Student: The target is an HTH gntR-type domain-containing protein from Streptomycetaceae.

Target sequence (residues carry no prefix): MAEYEWQRIARTIEEEIRSGRIPPGGALPGIVRLAEARGVADRTVRRALRDLRERGLIETLPHKGSFVVDPLPSTTAPEADQPSG

Starting antibody Fv (heavy chain H: and light chain L:, each numbered sequentially): VH: EVQLQESGPSLVKPSQTLSLTCSVTGDSVTRRFWSWIRKFPGNKLEYMGYITFNGDTDYHPSLKSRISITRDTSKNQYYLQLNSVTTEDTATYYCARFQFFYWGQGTSVTVSS VL: DIVLTQSPATLSVTPGDSVSLSCRASQSVYEELHWYQQKSHESPRLLIKYGDTLHSGIPSRFSGSGSGTDFTLSINSVETEDFGMYFCQQLDSWPLTFGGGTKLEIK

Co-folded model of the target and the binder:
């Protein structure tokens, strides 16, 4: 089965993060810019960013955007009660 | 495990400056976003503002003229300064790591003559 | 500012009852809404993320539903440890805002 659009967006952003193209502490483009650049609806980007937040890769502020966590977590489960670092 | 602990005065006089400290263990103040939140008598919560891992801040618009959030990375602490307090600033003050999984215990502050 | 209106203000129940708490936003917050519990003399405790996702370590009797403007926190078979205050918070728009709370108390 083909992946959903939000999964593709999340995967490609994760690749950019882990490759260092968006370094730890770095800002992602805003939701509108990401939606336009990727040819998807804003809600698709929101769902992708939610996935990245749940996995501990980014933090999001609604008026400032999303930022890559420093340091990056290992490939473990989404951030819940686990300590950072 | 991440732990946050508020400290500071429990009583401040009107027109003075309220200064609180949040001491963080189990994480670094340089890695996440760090918040101040307060709960008024009557159980009303207000998000006051934050400081990011690179030191940027933003504040609730109603507080912007008199609030400052800062940090000391060598002590792993961050701070709240609220100037020109009135009795309406009486509240329990919490520090919290953003996404709000971790909160301090809270510190009660009364503003009174 | 986005206003979150919680109802009812107080809910009196007997342990074992099932309850639903409402949070309504003055405009859509999409799925960017969290639920917290605060017992007397304690810090707020995150229960539900993004309207419907149970936070790690929270009992499965808690659940959340809704999106946009209407959200519900449900507690299936209330236990004595569940009495206290419940708050919703939106993270969609600045400033971040909380609801006025619902007090869950023993009947």
């Amino acid at each position: 089965m083909a992946e959903y659009e939000w999964q593709r967006i999340a995967r490609t952003i994760e690749e950019e993060i882990r490759s260092g193209r968006i370094p730890p502490g770095g800002a992602l483009p805003g939701i509108v810019r990401l939606a336009e650049a990727r040819g998807v609806a804003d809600r698709t980007v929101r769902r992708a960013l939610r996935d990245l937040r749940e996995r501990g890769l980014i933090e999001t502020l609604p008026h400032k955007g999303s930022f890559v966590v420093d340091p990056l977590p290992s490939t473990t489960a989404p951030e819940a009660d686990q300590p950072s670092g | 495990e991440v732990q946050l602990q508020e400290s500071g005065p429990s009583l401040v006089k009107p027109s003075q400056t309220l200064s609180l400290t949040c001491s963080v263990t189990g994480d670094s103040v340089t890695r996440r976003f760090w918040s101040w939140i307060r709960k008024f008598p009557g159980n009303k919560l207000e998000y006051m503002g934050y400081i990011t891992f690179n030191g940027d801040t933003d504040y609730h618009p109603s507080l912007k003229s008199r609030i400052s959030i800062t940090r000391d990375t060598s002590k792993n602490q961050y701070y709240l300064q609220l100037n020109s307090v009135t009795t309406e600033d009486t509240a329990t003050y919490y520090c919290a790591r953003f996404q709000f999984f971790y909160w301090g215990q809270g510190t009660s502050v009364t503003v009174s003559s | 500012d986005i206003v979150l209106t919680q109802s009812p203000a107080t809910l009196s129940v007997t342990p074992g009852d099932s309850v639903s708490l409402s949070c309504r936003a003055s405009q859509s917050v999409y799925e960017e809404l969290h639920w917290y519990q605060q017992k007397s003399h304690e810090s707020p405790r995150l229960l539900i993320k993004y309207g419907d996702t149970l936070h790690s370590g929270i009992p499965s009797r808690f659940s959340g539903s809704g999106s946009g403007t209407d959200f519900t926190l449900s507690i299936n078979s209330v236990e004595t440890e569940d009495f206290g205050m419940y708050f919703c918070q939106q993270l969609d728009s600045w400033p971040l805002t909380f609801g006025g709370g619902t007090k869950l108390e023993i009947k």

Tutor: All structures and outcomes here are computed predictions, and none has been checked by experiment.

Student: What happens with tyrosine in place of H:Asp58 and isoleucine in place of L:Asp92?

Tutor: Predicted binding is greatly reduced. H:Asp58, in CDR-H2, hydrogen-bonds to His63, and L:Asp92, in CDR-L3, forms a salt bridge with Arg46. Neither new side chain is charged, but the variant cannot be placed reliably on the target, so its contacts offer no explanation. The starting design remains the parent.

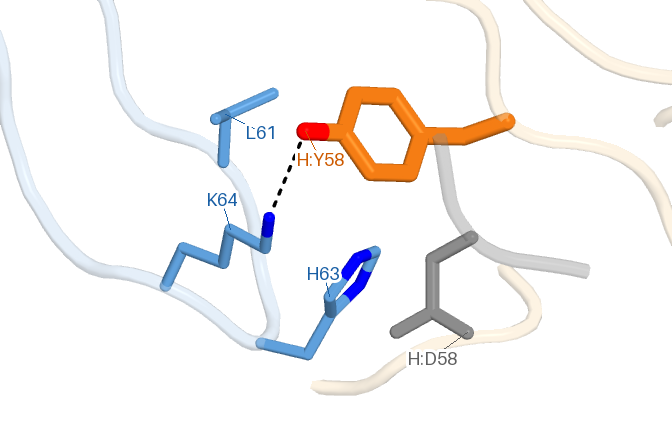
Tyrosine in place of H:Asp58 near Leu61, His63 and Lys64, with the old side chain gray, the new one orange and target residues blue. Each close-up shows one of several predicted models, with close polar atoms joined by dashes; some don't hold up in repeat predictions, and the text doesn't count them.

Student: And histidine in place of L:Tyr30?

Tutor: The predicted effect is positive. In CDR-L1, tyrosine only rests against Arg46, whereas histidine keeps that contact and adds a hydrogen bond. An unprotonated ring nitrogen can accept a bond from arginine, which probably explains the gain. This becomes the parent.

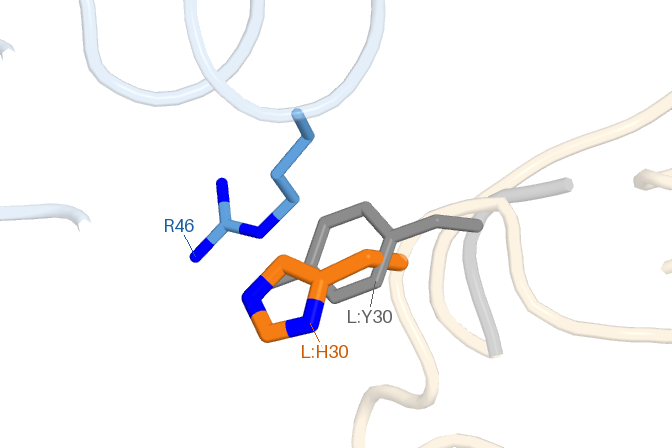
Histidine in place of L:Tyr30, with Arg46.

Student: What about isoleucine in place of H:Val29 and tyrosine in place of H:Phe98?

Tutor: The pair is expected to enhance affinity, and both are kept. In CDR-H3, phenylalanine only grazes Glu59, Thr60 and Leu61, while tyrosine packs against Leu61 and hydrogen-bonds to the Thr60 backbone. H:Arg32 loses a salt bridge to Glu59. Neither residue at H:29 makes steady target contact, so the new hydroxyl is the likelier cause, though it is not tested alone.

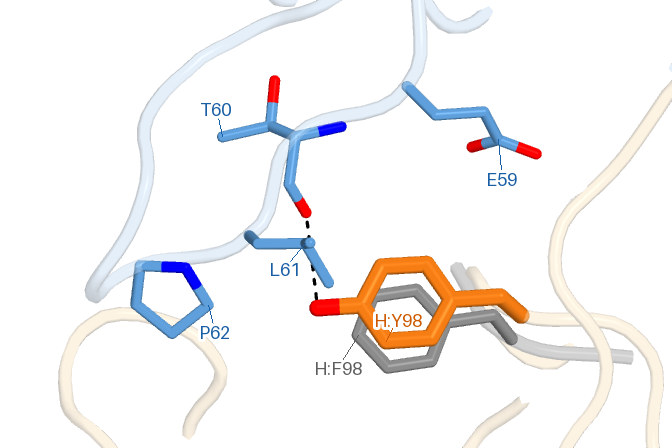
Tyrosine in place of H:Phe98, with Glu59, Thr60 and Leu61.

Student: How about aspartate in place of H:Phe33 and valine in place of H:Tyr98?

Tutor: This variant underperforms in silico. H:Phe33, in CDR-H1, lies against Glu59 and Leu61; aspartate still touches both but brings a negative charge close to Glu59. Valine scarcely reaches Leu61 and loses the Thr60 bond. Either could outweigh the regained salt bridge between H:Arg32 and Glu59.

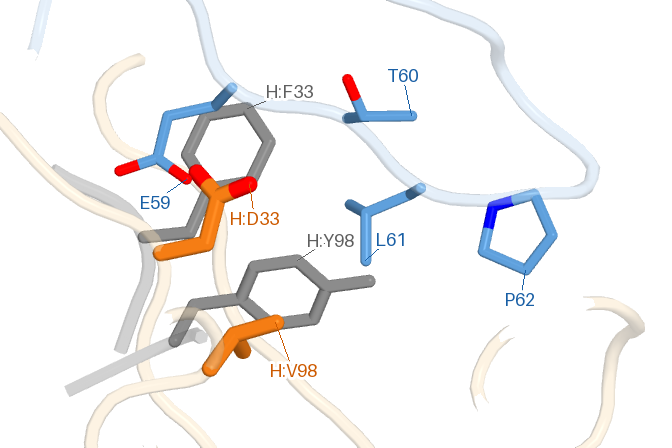
Aspartate in place of H:Phe33 and valine in place of H:Tyr98, with Glu59, Thr60 and Leu61.

Student: What does alanine in place of L:Gly51 do?

Tutor: Predicted binding is essentially unchanged, so the parent stays. Neither residue at this CDR-L2 position makes lasting contact with the target. Elsewhere, L:Tyr50 gains a hydrogen bond to Arg53 and H:Arg31 packs against Pro71, without evident benefit.

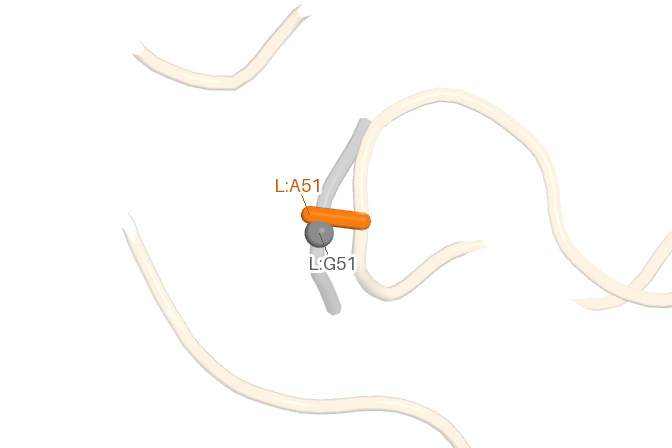
Alanine in place of L:Gly51, with no target residue close enough to draw.

Student: And leucine in place of H:Tyr98 with histidine in place of L:Tyr50?

Tutor: That is computed to be strongly unfavorable. Leucine gives up the Thr60 bond and only brushes Leu61, and H:Arg31 loses a bond to the Pro71 backbone. In CDR-L2, histidine retains tyrosine's packing against Arg50 and hydrogen-bonds to both Arg50 and Glu54. Those added bonds apparently cannot rescue the pair.

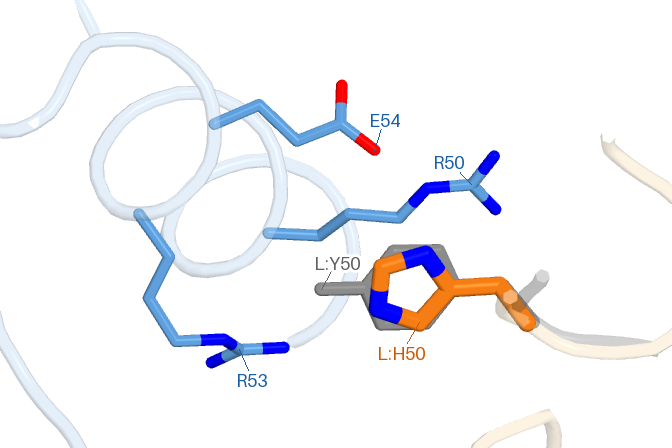
Histidine in place of L:Tyr50, with Arg50, Arg53 and Glu54.

Student: What of asparagine in place of H:Gln99 and tyrosine in place of H:Phe101?

Tutor: Predicted binding is improved, making this the parent. The shorter asparagine drops glutamine's hydrogen bond to Glu59. Further along CDR-H3, phenylalanine has no steady contact, but tyrosine hydrogen-bonds to Glu54 and touches Asp81. L:Tyr50 also gains a bond to Glu54. Surrounding that carboxylate with donors plausibly helps, although the two replacements cannot be separated.

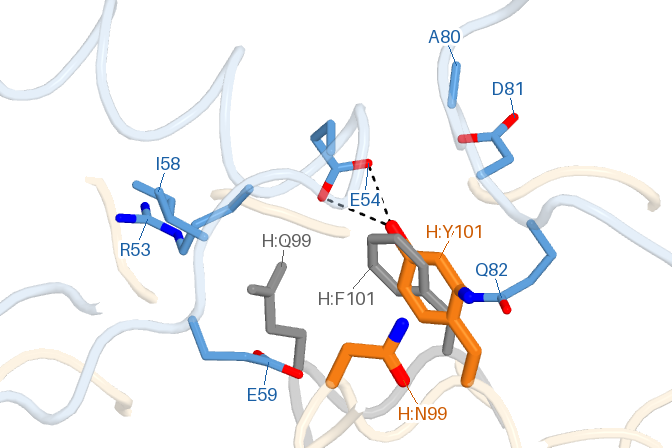
Tyrosine in place of H:Phe101 and asparagine in place of H:Gln99, with Glu54, Glu59 and Asp81.

Student: How do glycine in place of H:Arg31 and asparagine in place of H:Tyr98 fare?

Tutor: They are expected to reduce affinity. Glycine removes the CDR-H1 side chain resting on Pro71. Asparagine is polar but seems too short to reproduce tyrosine's Thr60 bond and Leu61 packing. Glu54 also loses its bonds to H:Tyr101 and L:Tyr50 and its salt bridge with L:Lys49.

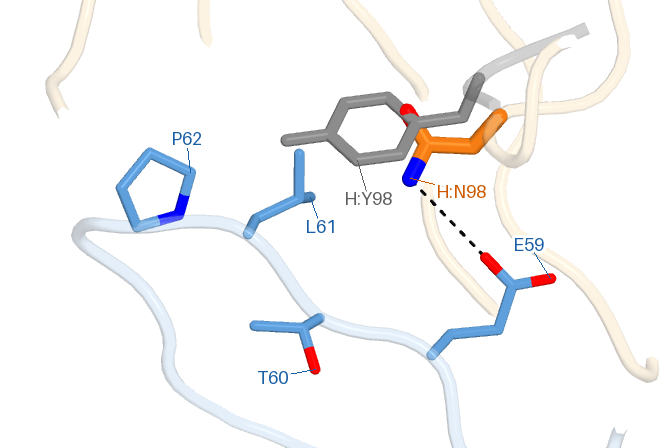
Asparagine in place of H:Tyr98, with Glu59, Thr60 and Leu61.

Student: Suppose we put valine in place of H:Ile29 and phenylalanine in place of both H:Tyr98 and H:Tyr101?

Tutor: The predicted effect is negative. The rings still touch Leu61 and Asp81, respectively, but their bonds to Thr60 and Glu54 disappear, as does the bond from L:Tyr50 to Glu54. Since H:29 stays out of steady contact, this suggests that one or both hydroxyls matter beyond the packing.

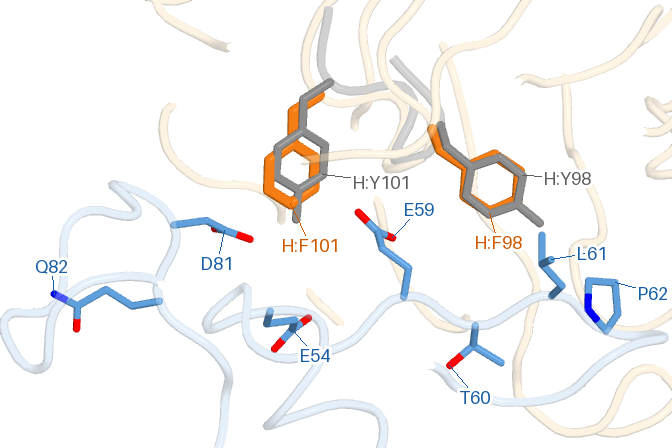
Phenylalanine in place of H:Tyr98 and H:Tyr101, with Glu54, Thr60, Leu61 and Asp81.

Student: What about histidine in place of H:Asp58 and arginine in place of L:Lys49?

Tutor: This underperforms badly in silico. Histidine loses the bond to His63. The framework lysine pairs with both Glu54 and Asp81, whereas arginine keeps only Glu54 and comes near the positive Arg50, where it may be repelled. The bonds from H:Tyr98 to Thr60 and L:Tyr50 to Glu54 go too.

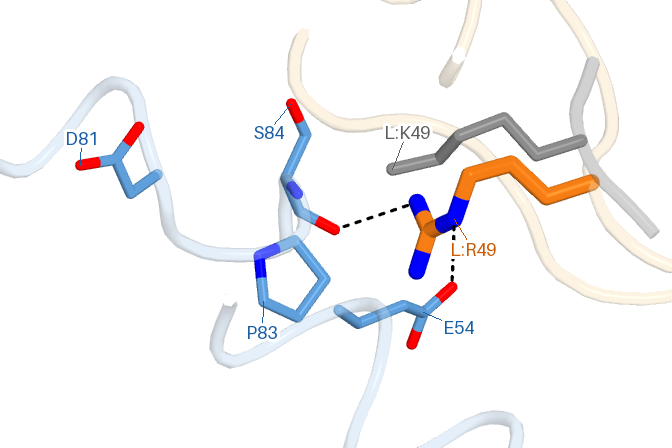
Arginine in place of L:Lys49, with Glu54 and Asp81.

Student: And leucine in place of H:Arg32 with phenylalanine in place of H:Tyr50?

Tutor: A large drop in affinity is predicted. Leucine cannot form the CDR-H1 arginine's salt bridge with Glu79. In CDR-H2, phenylalanine still lies against Leu61 and His63 but lacks the hydroxyl that bonds to His63. The three polar links to Glu54 also vanish, so the cost may be spread across the interface.

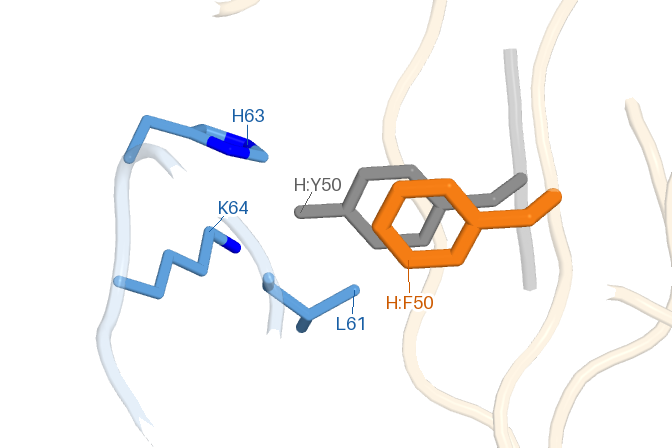
Phenylalanine in place of H:Tyr50, with Leu61, His63 and Lys64.

Student: What comes of proline in place of H:Asp58 and serine in place of L:Thr53?

Tutor: The predicted effect is strongly negative. Serine, in CDR-L2, hydrogen-bonds to Arg50, which threonine hardly reaches. Proline touches His63 without bonding to it, while H:Tyr50 loses its hold on His63 and H:Tyr98 its packing against Leu61. Proline's constrained backbone may disturb these neighbors.

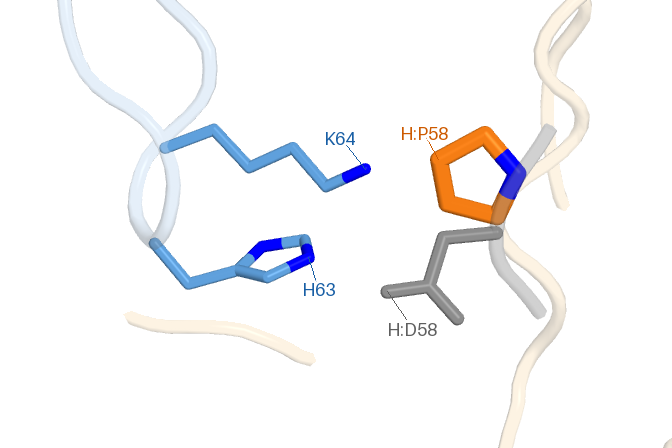
Proline in place of H:Asp58, with His63 and Lys64.

Student: How about leucine in place of H:Arg31 and tryptophan in place of L:Leu96?

Tutor: Predicted binding is reduced. Both keep the old contacts, leucine with Pro71 and tryptophan, in CDR-L3, with Pro62. However, H:Tyr50 trades His63 for Pro62, and H:Phe53 leaves Gly25. The bulky tryptophan may be rearranging this patch.

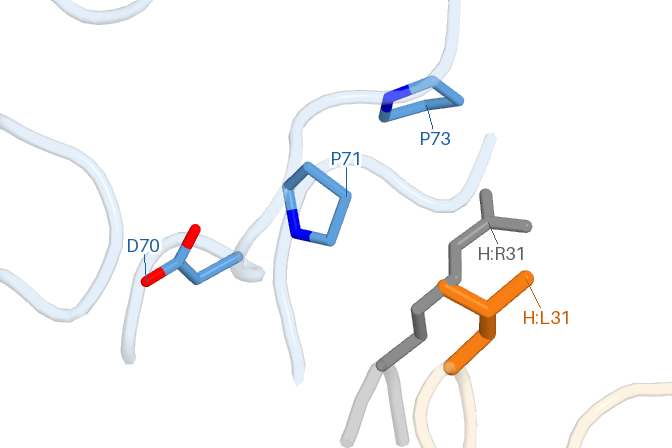
Leucine in place of H:Arg31, with Asp70, Pro71 and Pro73.

Student: And glutamine in place of H:Thr30 with glutamate in place of H:Asp58?

Tutor: The combination is computed to be unfavorable. Glutamine, like threonine, only skims Asp70. The longer glutamate reaches Lys64 for a salt bridge and packs against His63, but His63 loses its hydrogen bonds to both H:58 and H:Tyr50. The new charge pair may not repay displacing that tyrosine.

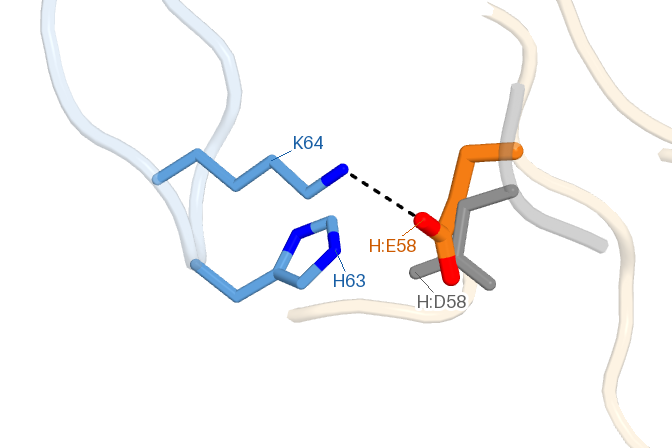
Glutamate in place of H:Asp58, with His63 and Lys64.

Student: What about methionine in place of H:Arg32, asparagine in place of H:Arg97 and alanine in place of L:Ser56?

Tutor: These are expected to reduce affinity sharply. Both arginines form salt bridges with Glu79, and the serine touches Asp81; none of the replacements keeps a steady contact. Removing positive charge beside this acidic stretch is a plausible cause, though the bonds from H:Tyr98 to Thr60 and L:Tyr50 to Glu54 are also lost.

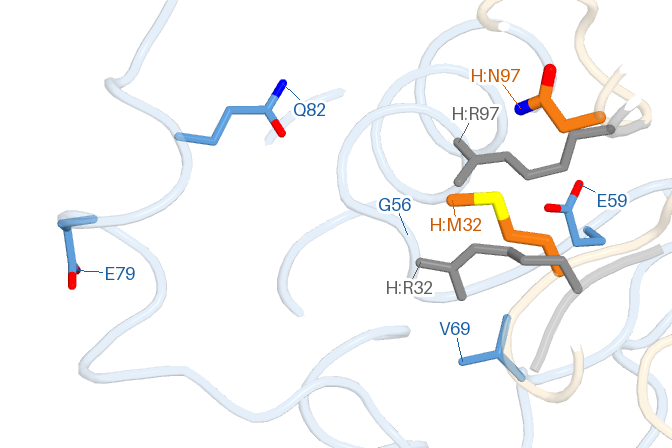
Methionine in place of H:Arg32 and asparagine in place of H:Arg97, with Glu59 and Glu79.

Student: What of glycine in place of H:Asp58, leucine in place of H:Phe100 and serine in place of L:Leu91?

Tutor: This variant outperforms the parent in silico, and all three are carried forward. The contacts do not explain why: glycine gives up the His63 bond, H:100 has no steady contact either way, and L:91 stays at the fringe of Pro62. Aspartate's bond is apparently dispensable here. Glycine may leave H:Tyr50 room that the other replacements at H:58 do not, but each comes with other changes.

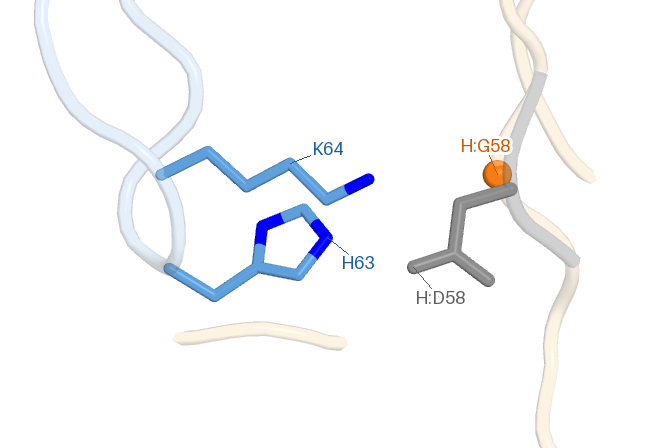
Glycine in place of H:Asp58, with His63 and Lys64.

Student: And tryptophan in place of H:Tyr50, phenylalanine in place of H:Tyr98 and leucine in place of L:Tyr50?

Tutor: Predicted binding falls steeply. Tryptophan keeps Leu61 but exchanges His63 for Lys64, phenylalanine loses the Thr60 bond, and leucine keeps Arg50 but loses Glu54. L:His30 also loses its bond to Arg46. Hydrophobic contact seems a poor substitute for these tyrosines' hydrogen bonds.

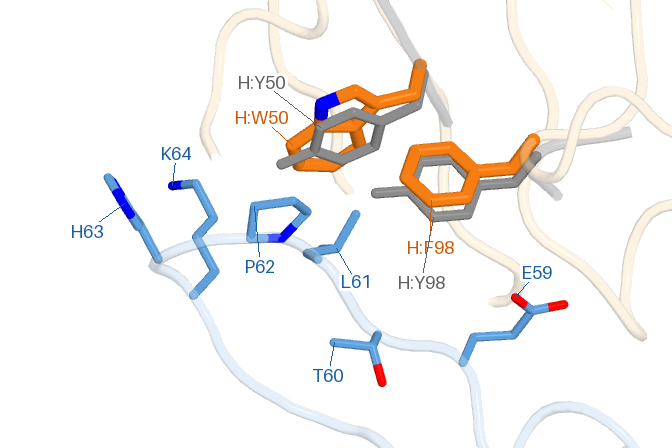
Phenylalanine in place of H:Tyr98 and tryptophan in place of H:Tyr50, with Thr60, Leu61, His63 and Lys64.

Student: What does glycine in place of L:Tyr50 do?

Tutor: It is computed to be unfavorable. Tyrosine lies against Arg50 and Glu54 and hydrogen-bonds to Glu54, while glycine offers only a backbone bond to Arg50. With nothing else replaced, this shows that the side chain contributes to predicted binding.

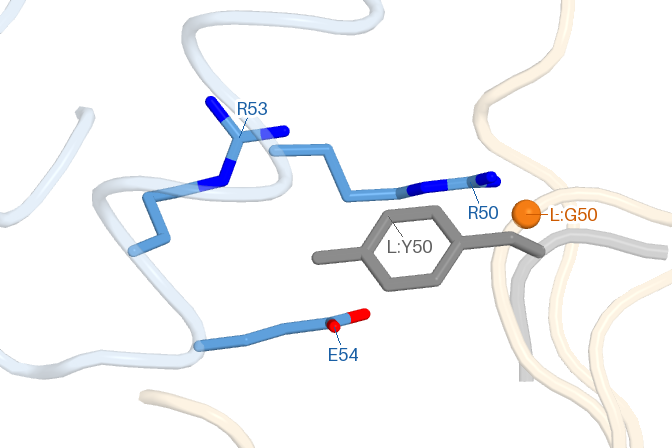
Glycine in place of L:Tyr50, with Arg50, Arg53 and Glu54.

Student: Which design comes out best overall?

Tutor: The one carrying H:Ile29, H:Gly58, H:Tyr98, H:Asn99, H:Leu100, H:Tyr101, L:His30 and L:Ser91. It far outperforms the start in silico, with a confidently modelled interface.

Its sequence is: VH: EVQLQESGPSLVKPSQTLSLTCSVTGDSITRRFWSWIRKFPGNKLEYMGYITFNGDTGYHPSLKSRISITRDTSKNQYYLQLNSVTTEDTATYYCARYNLYYWGQGTSVTVSS VL: DIVLTQSPATLSVTPGDSVSLSCRASQSVHEELHWYQQKSHESPRLLIKYGDTLHSGIPSRFSGSGSGTDFTLSINSVETEDFGMYFCQQSDSWPLTFGGGTKLEIK

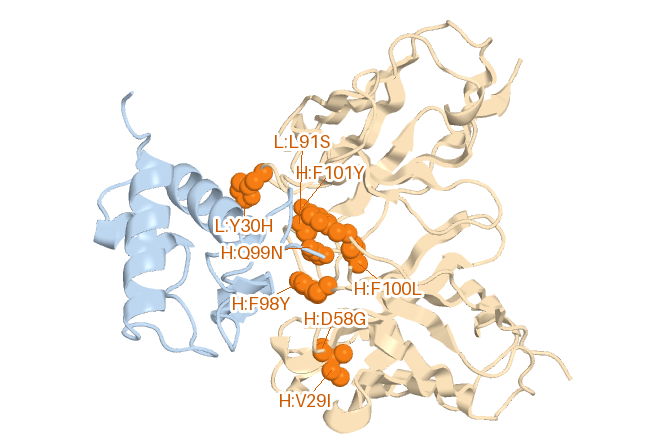
The final complex, with the target pale blue, the binder pale orange and side chains that differ from the start as orange spheres.

Student: So what does this target want from a binder?

Tutor: The predictions favor rings that both pack and hydrogen-bond. Along Glu59 to His63, that means tyrosine at H:98 for Leu61 and the Thr60 backbone, and at H:50 for His63, supported by H:Phe33 and L:Trp94. H:Phe53 and H:Arg31 extend the packing to Val68, Val69 and Pro71.

On the charged helix, they favor histidine at L:30 for Arg46, glutamates at L:31 and L:32 for Arg43 and Arg53, and donors around Glu54: H:Tyr101, L:Tyr50 and L:Lys49. The evidence is cleanest for L:His30 and L:Tyr50, each examined alone.

With less certainty, since these changes come in groups, the predictions disfavor removing the tyrosine hydroxyls, placing an acid at H:33 beside Glu59 or arginine at L:49 near Arg50, stripping the arginines near Glu79, and putting bulky or rigid residues at H:58 or L:96, beside Pro62 and His63.